# Fitting a nanobody to a Bacillales nucleotidase

This site on a nucleotidase from Bacillales mixes aromatic and aliphatic side chains with charged ones, spread over helices and loops. A binder has to cover the greasy surfaces while leaving nearby charges either water or a partner.

Target sequence: MQRRLGFDIDGTITDPATFIPYINQDFHKNFTLDDISDYDLSKLLKIDESKFWEWMLVNEPTIYRDAPLIKQVDHILKRWHVDHELIFITARKKQYEAITVDWLKQHDIPYQHVELIGHHNKLAAVKKQGVELFFEDKHDNAVMIAEECGIPVILFDTPYNRLPIPDEVIRVSNWQEAESWVENWLKEKRL

Starting nanobody (VHH): QVQLVESGGGLVQAGGSLKVSCAASGRTSGIDIMAWFRQAPGKEREFVSGIWSSGGTFYADSVKGRFTISRDNTKNTVSLQMDSLKPEDTAVYYCAAIRPSPGLGIHPVGEYYWGQGTQVTVSS

In silico complex, binder last:
């Protein structure tokens, strides 16, 4: 039976450390992913918020264009695409649609739909697209989607998302664990 | 909701000058950045210049020294004076009004409002 699978992009299919080298270079820091214990970087970076916004407006396109794909994710998505709809829902701003679509094409990532919502609250898009299973790296989004949409959410473990999760949120260490859980879930749906 | 109306685009020869303007109306409280982006055919929309409500300005490297952004907070208008224009400046220029979200996050976001765009064409 065909299912509708929804995916975040940044930190979910791209390396969660994507922004760190750019921040370290331009703000003269030496962060690793392990230093990023909160999604709100303002506490860790002690950077003037206005200067960070100016930097992001200039640098976001390059960072998105060159974002690393997580190893083997493309193979997993190609397998699921045979029988299932793949829908990307991302907080990236609408002006970055061309960069985002080109990135997916460059990495040979199949999909039915890409929605750039420009904010973190994905509820309306998840409901609109009829998503039955979602993949996320941000704690707040995972919990909110699971609770408000009543669907399972795969949460990829990172230092910035280690808060308590409800039963409907499934924490995994990598895409291999995610694939194993999803394959079992798909078998259960057939029964 | 915020409405943005651009004006002042047109055709100009390389080395020439042009000024584009943008007026914001509606729920403008909390709009802290006004900015210009541009999009050439077959290219992504790219940042050109921004100005804070406090008056601080910033520019993409490709336009520094040639473009000057200014803002009138009482009229909620932003203008971009474009000097020493090059054919590669040819694009649709979009005005943006931005209400930044708090926090820096890995993906800093905000409410973005866009105008319809105005065409700037620089002939060689």
């Amino acid at each position: 039976m065909q299912r509708r699978l929804g995916f975040d992009i940044d930190g979910t299919i791209t390396d969660p450390a994507t922004f760190i080298p750019y921040i370290n270079q331009d703000f003269h820091k030496n962060f690793t992913l392990d230093d990023i214990s909160d999604y709100d970087l303002s506490k860790l970076l002690k950077i003037d918020e206005s200067k960070f916004w100016e930097w992001m407006l200039v640098n976001e396109p390059t960072i998105y264009r060159d974002a690393p794909l997580i190893k083997q994710v493309d193979h997993i998505l190609k397998r699921w695409h045979v029988d299932h709809e793949l829908i990307f829902i991302t907080a990236r701003k609408k002006q970055y649609e061309a960069i985002t679509v080109d990135w997916l094409k460059q990495h040979d990532i199949p999909y039915q739909h890409v929605e750039l919502i420009g904010h973190h609250n994905k509820l309306a898009a998840v409901k609109k697209q009829g998503v039955e299973l979602f993949f996320e790296d941000k704690h707040d989004n995972a919990v909110m989607i699971a609770e408000e949409c009543g669907i399972p959410v795969i949460l990829f473990d990172t230092p910035y998302n280690r808060l308590p999760i409800p039963d409907e949120v499934i924490r995994v260490s990598n895409w291999q664990e995610a694939e194993s859980w999803v394959e079992n879930w798909l078998k259960e749906k057939r029964l | 909701q915020v409405q943005l109306v651009e004006s002042g685009g047109g055709l100009v020869q390389a080395g020439g000058s042009l000024k584009v303007s943008c007026a914001a109306s509606g729920r403008t409280s909390g709009i802290d950045i006004m900015a210009w982006f541009r999009q050439a055919p077959g290219k992504e929309r790219e940042f050109v210049s921004g100005i804070w409500s406090s008056g601080g300005t910033f520019y993409a490297d490709s336009v520094k020294g040639r473009f000057t952004i200014s803002r009138d907070n009482t009229k909620n208008t932003v203008s971009l004076q474009m000097d020493s224009l090059k054919p590669e400046d040819t694009a649709v220029y979009y005005c943006a009004a931005i209400r930044p979200s708090p926090g820096l996050g890995i993906h800093p976001v905000g409410e973005y409002y866009w105008g319809q765009g105005t065409q700037v064409t620089v002939s060689s």

Every structure and binding outcome here is predicted by computer, and none is measured. Residues are numbered sequentially along each chain, without an antibody numbering scheme. Mutations are always in the binder, and each mutant is compared with its parent, the best design so far.

## Y59→V/I98→Y/L104→N

Problem: In CDR2, Y59 grazes target V58, while in CDR3, I98 rests on target W53 and L104 on target E49 and F52. What follows from Y59→V/I98→Y/L104→N?

Solution: Predicted binding is far weaker, and the parent stays. No reliable complex emerges, so crowding at 98 and lost hydrophobic contact at 104 are only possible explanations.

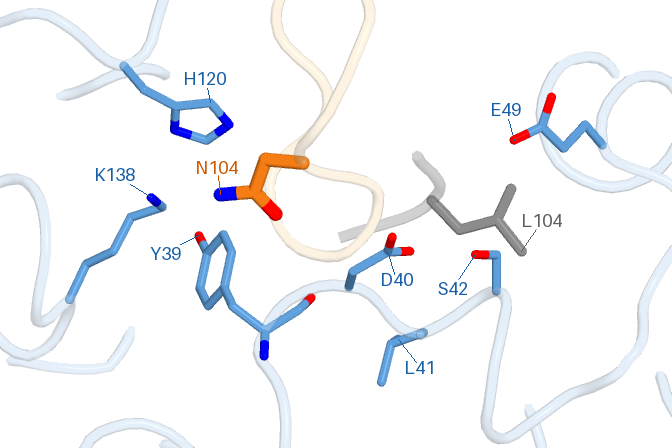
L104→N laid onto the parent's pose near target L41 and E49, with the old side chain gray, the new one orange and target residues blue. The close-ups each come from a single predicted structure, whose polar contacts are dashed; a bond that most other predictions lack is treated as absent in the text.

## Y59→H

Problem: Y59 only brushes target V58. Does the smaller, more polar ring of Y59→H matter?

Solution: The score is essentially unchanged, and the mutation is not kept. H59 brushes V58 too, suggesting a peripheral position, although CDR3 loses contacts with target F52 and H120.

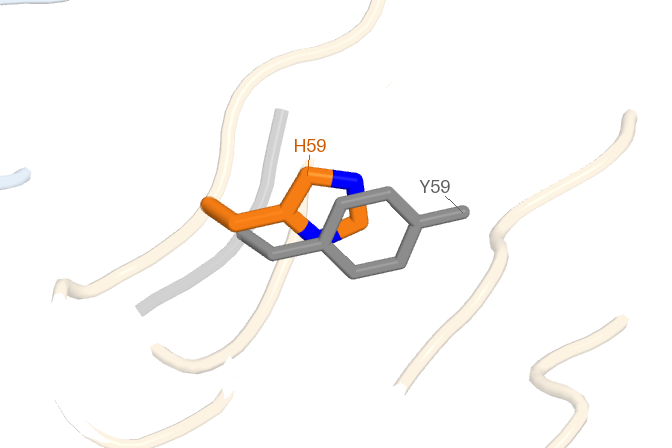
Y59→H, with no target residue close enough to draw.

## I106→T

Problem: I106 in CDR3 lies against target F19, Y39 and L41, with a hydrogen bond between its backbone and that of Y39. How does the more polar I106→T fare?

Solution: Predicted binding is about the same, so isoleucine stays. Threonine still meets F19 and L41 and hydrogen-bonds to Y39, its similar branched shape probably preserving the fit.

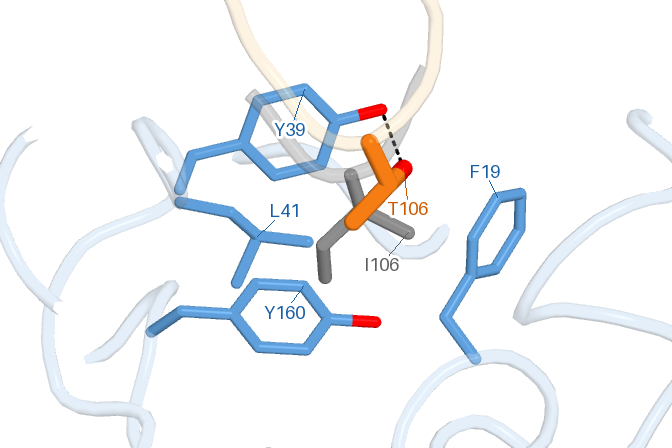
I106→T beside target F19, Y39, L41 and Y160.

## G105→D

Problem: G105 in CDR3 makes only glancing contact with target Y39, D40 and F52. What happens when G105→D adds an acidic side chain?

Solution: Predicted binding is stronger, and this mutant becomes the parent. D105 leans on Y39, despite the like charge of D40 nearby. Binder S101 and L104 gain backbone hydrogen bonds to target W53 and L41 respectively, so replacing flexible glycine may settle the loop.

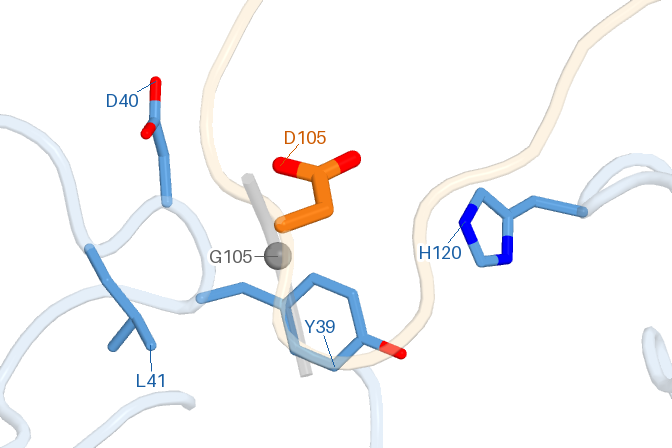
G105→D with target Y39, D40, L41 and H120.

## L104→I/I106→V/G110→K

Problem: Within CDR3, L104 contacts target residues including L41, L45 and F52, I106 meets target F19, Y39, L41 and Y160, and G110 skims target W53 and G118. What does L104→I/I106→V/G110→K do?

Solution: The mutant is far inferior by the score and is dropped. K110 forms a salt bridge with target E60 and lies on W53, but binder I98 and Y112 lose that tryptophan, and V106 loses F19. Lysine may displace useful packing, though its effect is not isolated.

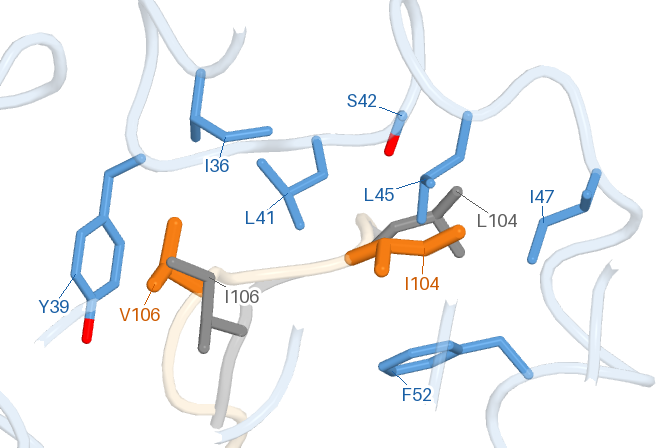
L104→I/I106→V among target Y39, L41, L45 and F52.

## Y59→F/H107→F

Problem: Y59 now has no steady target contact, while H107 in CDR3 touches target D10 and Y39 and makes a backbone hydrogen bond to target H120. What comes of Y59→F/H107→F?

Solution: This pair is superior by the score, and both mutations carry forward. F107 sits among target F19, W55, M56, E60, I63 and Y64, while F59 remains without a steady partner. Burying a ring in this largely hydrophobic pocket plausibly outweighs the backbone hydrogen bonds CDR3 loses, although neither mutation is tested alone.

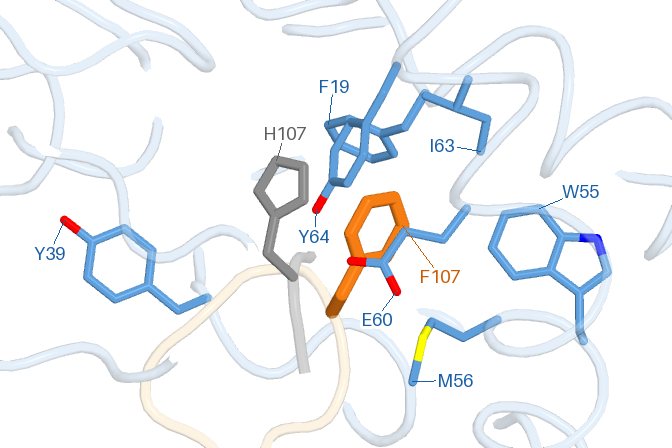
H107→F with target F19, W55, M56, I63 and Y64.

## V109→L

Problem: V109 in CDR3 scarcely reaches target W53. Does the extra carbon of V109→L make a difference?

Solution: Predicted binding holds level, and the parent is retained. Leucine reaches target H120, but binder F107 loses target F19 and binder Y112 loses target W53, so the changes may cancel.

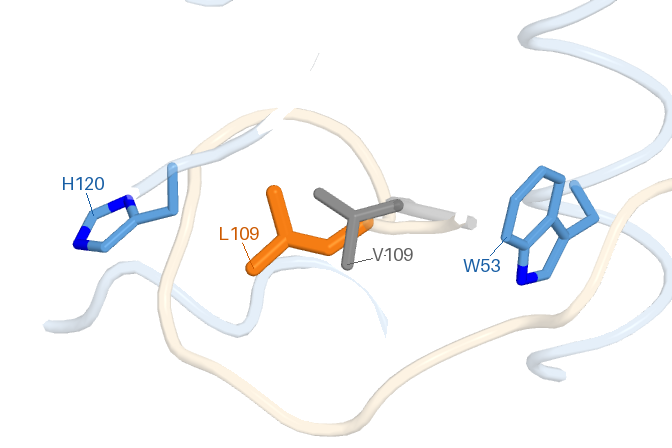
V109→L near target W53 and H120.

## I106→V/G110→Q/Y112→Q

Problem: I106 contacts target F19, L41 and Y160, G110 grazes target W53 and G118, and Y112, also in CDR3, spans target W53, L57, K93 and Q95. How does I106→V/G110→Q/Y112→Q compare?

Solution: Predicted binding is weaker, so none is kept. The pose shifts, Q110 meets W53, and V106 loses F19. Q112 touches K93 and hydrogen-bonds to Q95 but leaves W53 and L57, suggesting that lost nonpolar contact contributes.

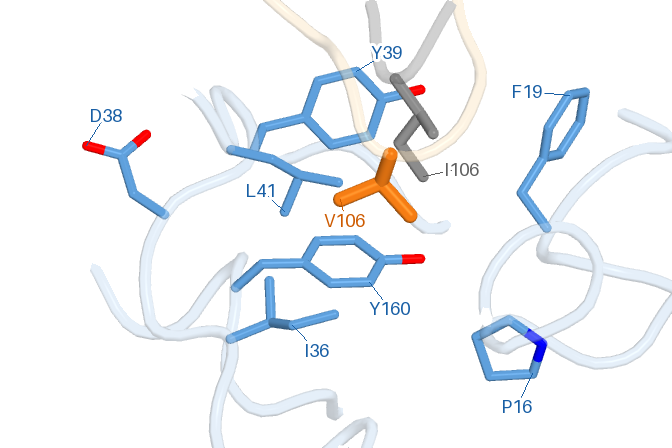
I106→V beside target F19, Y39, L41 and Y160.

## F58→Y/L104→R/G110→M

Problem: F58 in CDR2 rests on target E54 and L57, L104 now contacts target H120, and G110 lies at the edge of target W53 and G118. What is the effect of F58→Y/L104→R/G110→M?

Solution: By the score the mutant is far inferior, and the parent stands. It cannot be docked with confidence, so no contacts reveal which of the larger side chains is responsible.

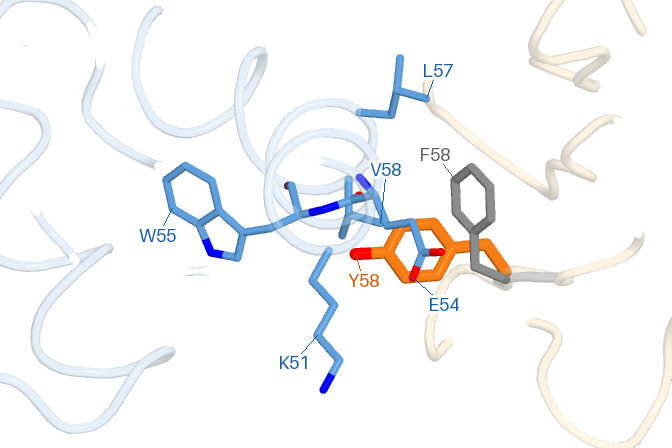
F58→Y laid onto the parent's pose near target E54, L57 and V58.

## F58→K

Problem: The ring of F58 lies against both acidic E54 and aliphatic L57 on a target helix. What does a positive charge do here, in F58→K?

Solution: Predicted binding becomes far weaker, and phenylalanine stays. No dependable pose is found. Any attraction to E54 apparently fails to replace the ring's packing.

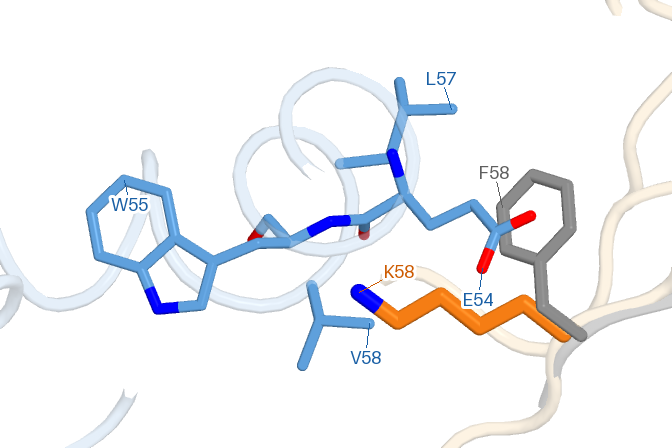
F58→K overlaid on the parent's pose beside target E54, W55, L57 and V58.

## S54→D/D105→Y/F107→L

Problem: S54 in CDR2 has no steady contact, D105 lightly touches target Y39, A91, H120 and K138, and F107 occupies the pocket around target M56. How does S54→D/D105→Y/F107→L turn out?

Solution: It is far inferior by the score and is discarded. D54 finds no partner, Y105 rests on Y39, and L107 touches only A91. Vacating the pocket is a likely cost, though the other mutations may share the blame.

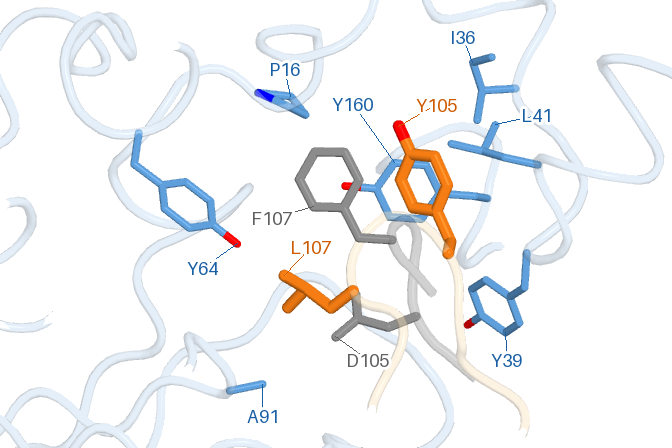
D105→Y/F107→L with target Y39, L41, Y64 and A91.

## D105→W

Problem: D105 has just fleeting contact with target loop residues, including Y39 and K138. What if D105→W puts a large aromatic there?

Solution: Weaker predicted binding leaves the parent in place. Tryptophan lies against target Y39 and D40 and the loop gains backbone hydrogen bonds, but binder F107 loses target W55 and E60, and binder P108 loses target F52. The local gains seem to come at the pocket's expense.

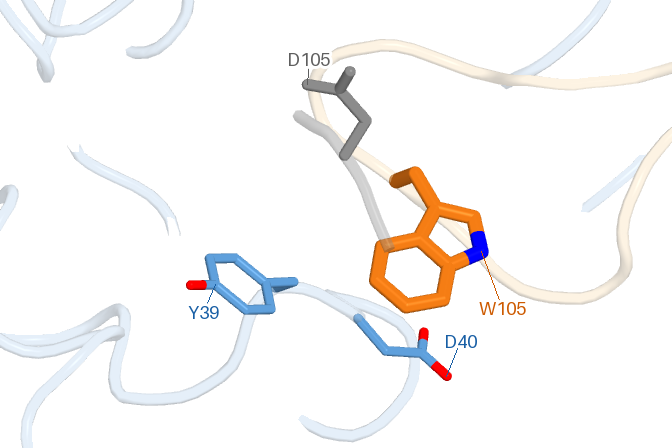
D105→W near target Y39 and D40, with the parent laid onto the new pose.

## I33→F/W52→F/I106→R

Problem: I33 in CDR1 touches target W53. W52 in CDR2 covers target S50, W53 and E54, hydrogen-bonding to the last, and I106 meets target F19, L41 and Y160. What results from I33→F/W52→F/I106→R?

Solution: Predicted binding is far weaker, and the set is rejected. With no trustworthy pose, the reasons are conjecture: phenylalanine lacks tryptophan's hydrogen-bond donor, and arginine brings charge to a greasy patch.

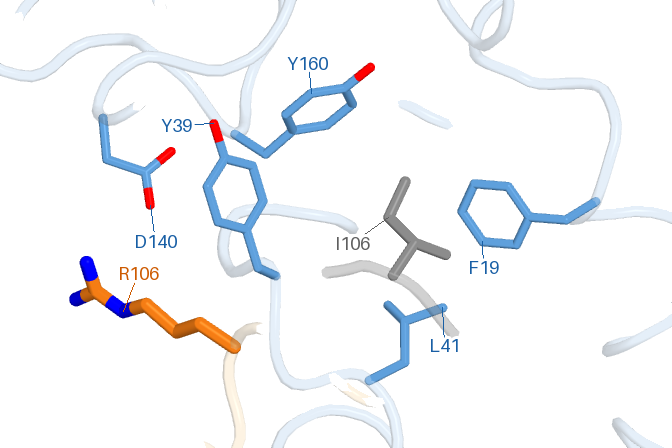
I106→R laid onto the parent's pose among target F19, Y39, L41 and Y160.

## P100→T/L104→D/V109→L

Problem: In CDR3, P100 rests on target W53, which V109 only brushes, and L104 touches target H120 and forms a backbone hydrogen bond to it. Where does P100→T/L104→D/V109→L lead?

Solution: Predicted binding is stronger, making this the new parent. T100 keeps W53, and binder S101 regains its backbone hydrogen bond there. D104 makes a backbone hydrogen bond to target K138, whose charge may also suit aspartate, and L109 fits against target A91, K93, H119 and H120. Since V109→L alone is neutral, the gain probably needs at least one of its companions.

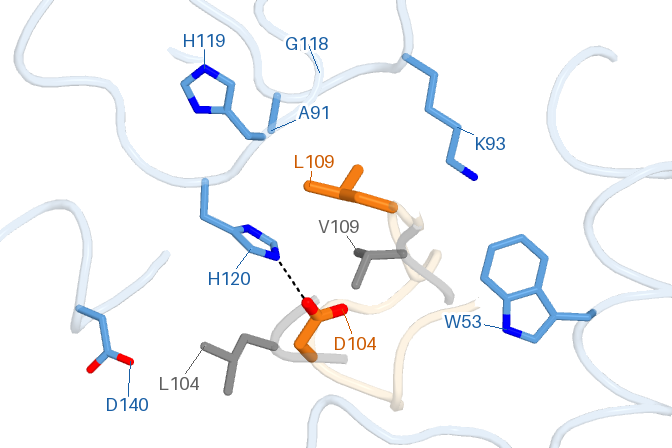
L104→D/V109→L with target A91, K93, H119 and H120.

## F58→L

Problem: F58 still lies on target E54 and L57. How does F58→L, hydrophobic but not aromatic, perform?

Solution: The mutant proves far inferior by the score and is set aside. It yields no convincing complex. As lysine also fares badly, this helix surface appears to favor a broad, flat ring.

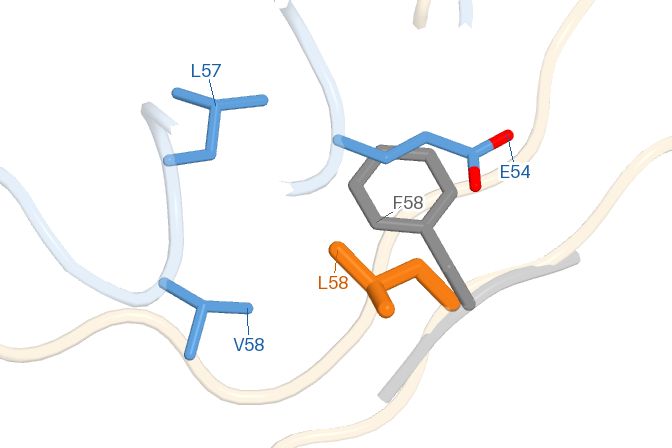
F58→L overlaid on the parent's pose beside target E54, L57 and V58.

## D104→L/Y112→F

Problem: D104 has a backbone hydrogen bond to target K138, and Y112 spans target W53, L57, K93 and Q95. What happens when D104→L/Y112→F restores a leucine and removes a hydroxyl?

Solution: Far weaker binding is predicted, so the parent remains. The binder has no reliable placement. Either polar group could matter, but earlier parents tolerate L104, which hints at the hydroxyl or at the changed loop context.

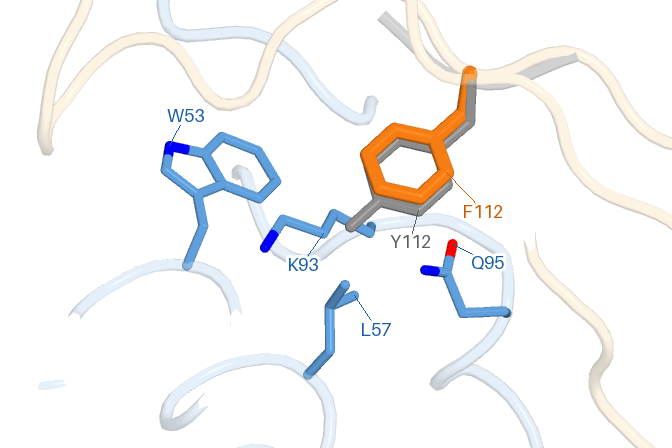
Y112→F laid onto the parent's pose near target W53, L57, K93 and Q95.

## D105→G

Problem: D105 now merely skims target Y39, H120 and K138. What does the reversion D105→G do?

Solution: It is inferior by the score, and aspartate is kept. Glycine grazes only Y39, and binder S101 loses its backbone hydrogen bond to target W53. This mirrors G105→D and suggests that aspartate helps shape the loop.

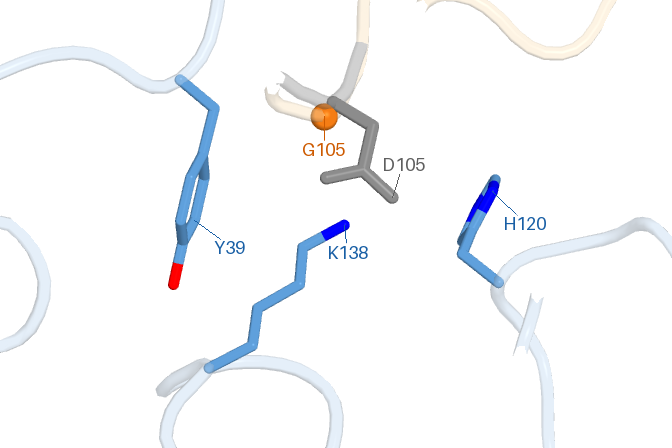
D105→G with target Y39, H120 and K138.

## D104→G/I106→T/L109→F

Problem: D104 bonds to target K138, I106 lies on target F19, Y39 and L41, and L109 meets target A91, K93, H119 and H120. How does D104→G/I106→T/L109→F fare?

Solution: Predicted binding is far weaker, and the mutations are not adopted. No credible pose is available to explain why. I106→T is neutral in the starting design, so added flexibility at 104 or bulk at 109 seems the likelier cause.

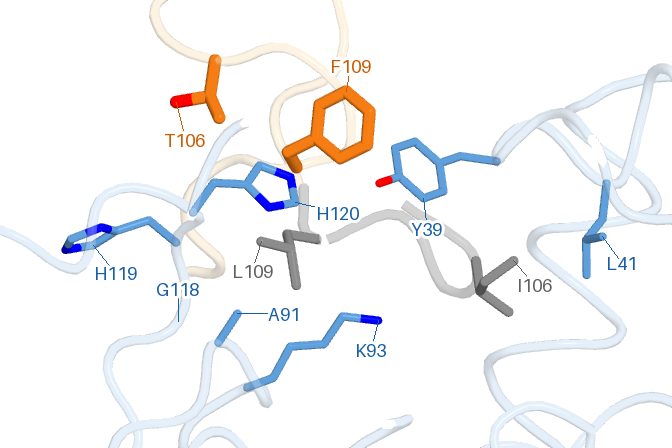
I106→T/L109→F laid onto the parent's pose near target Y39, L41, K93 and H120.

## What this target wants from a binder

The best design carries Y59→F/P100→T/L104→D/G105→D/H107→F/V109→L. Its predicted binding is far stronger than that of the starting nanobody, and its interface is modelled with confidence.

Final sequence: QVQLVESGGGLVQAGGSLKVSCAASGRTSGIDIMAWFRQAPGKEREFVSGIWSSGGTFFADSVKGRFTISRDNTKNTVSLQMDSLKPEDTAVYYCAAIRTSPGDDIFPLGEYYWGQGTQVTVSS

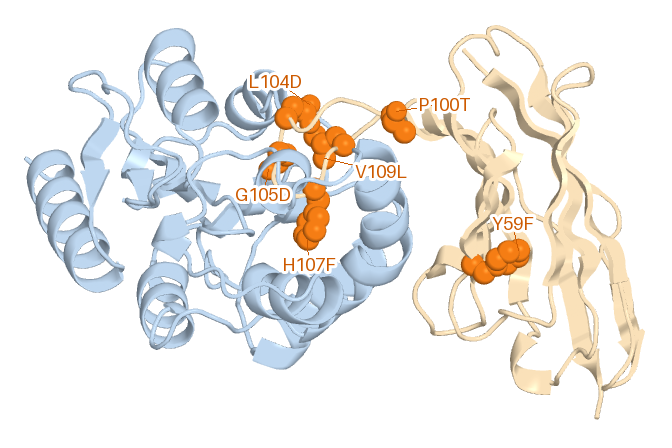
The whole final complex, with the target pale blue, the binder pale orange and side chains that differ from the start as orange spheres.

The predictions favor aromatic and aliphatic cover over the target helix bearing W53, E54 and L57. Binder F58 is the clearest case, since neither lysine nor leucine can stand in for it. Binder W52, I98 and Y112 also line this helix and look worth keeping, though they are changed only in combinations. The framework adds untested contacts, including binder F47 on target L57 and V58 and a salt bridge from binder E44 to target R65.

In CDR3, the favored designs place phenylalanine at 107 in the pocket of target W55, M56, I63 and Y64, and a branched side chain at 106 against target F19 and L41. Aspartate at 105 is preferred to glycine or tryptophan despite little direct contact. Binder T100, D104 and L109 are favored as a set, while position 59 appears tolerant of different rings.

The predictions argue against removing the ring at 58 and, less directly, those at 107 and 112. They also discourage large aromatics at 105 and long side chains at 110, although the latter appear only alongside other mutations. A new salt bridge or hydrogen bond seems a poor trade here when it costs packing on target W53 or in the pocket.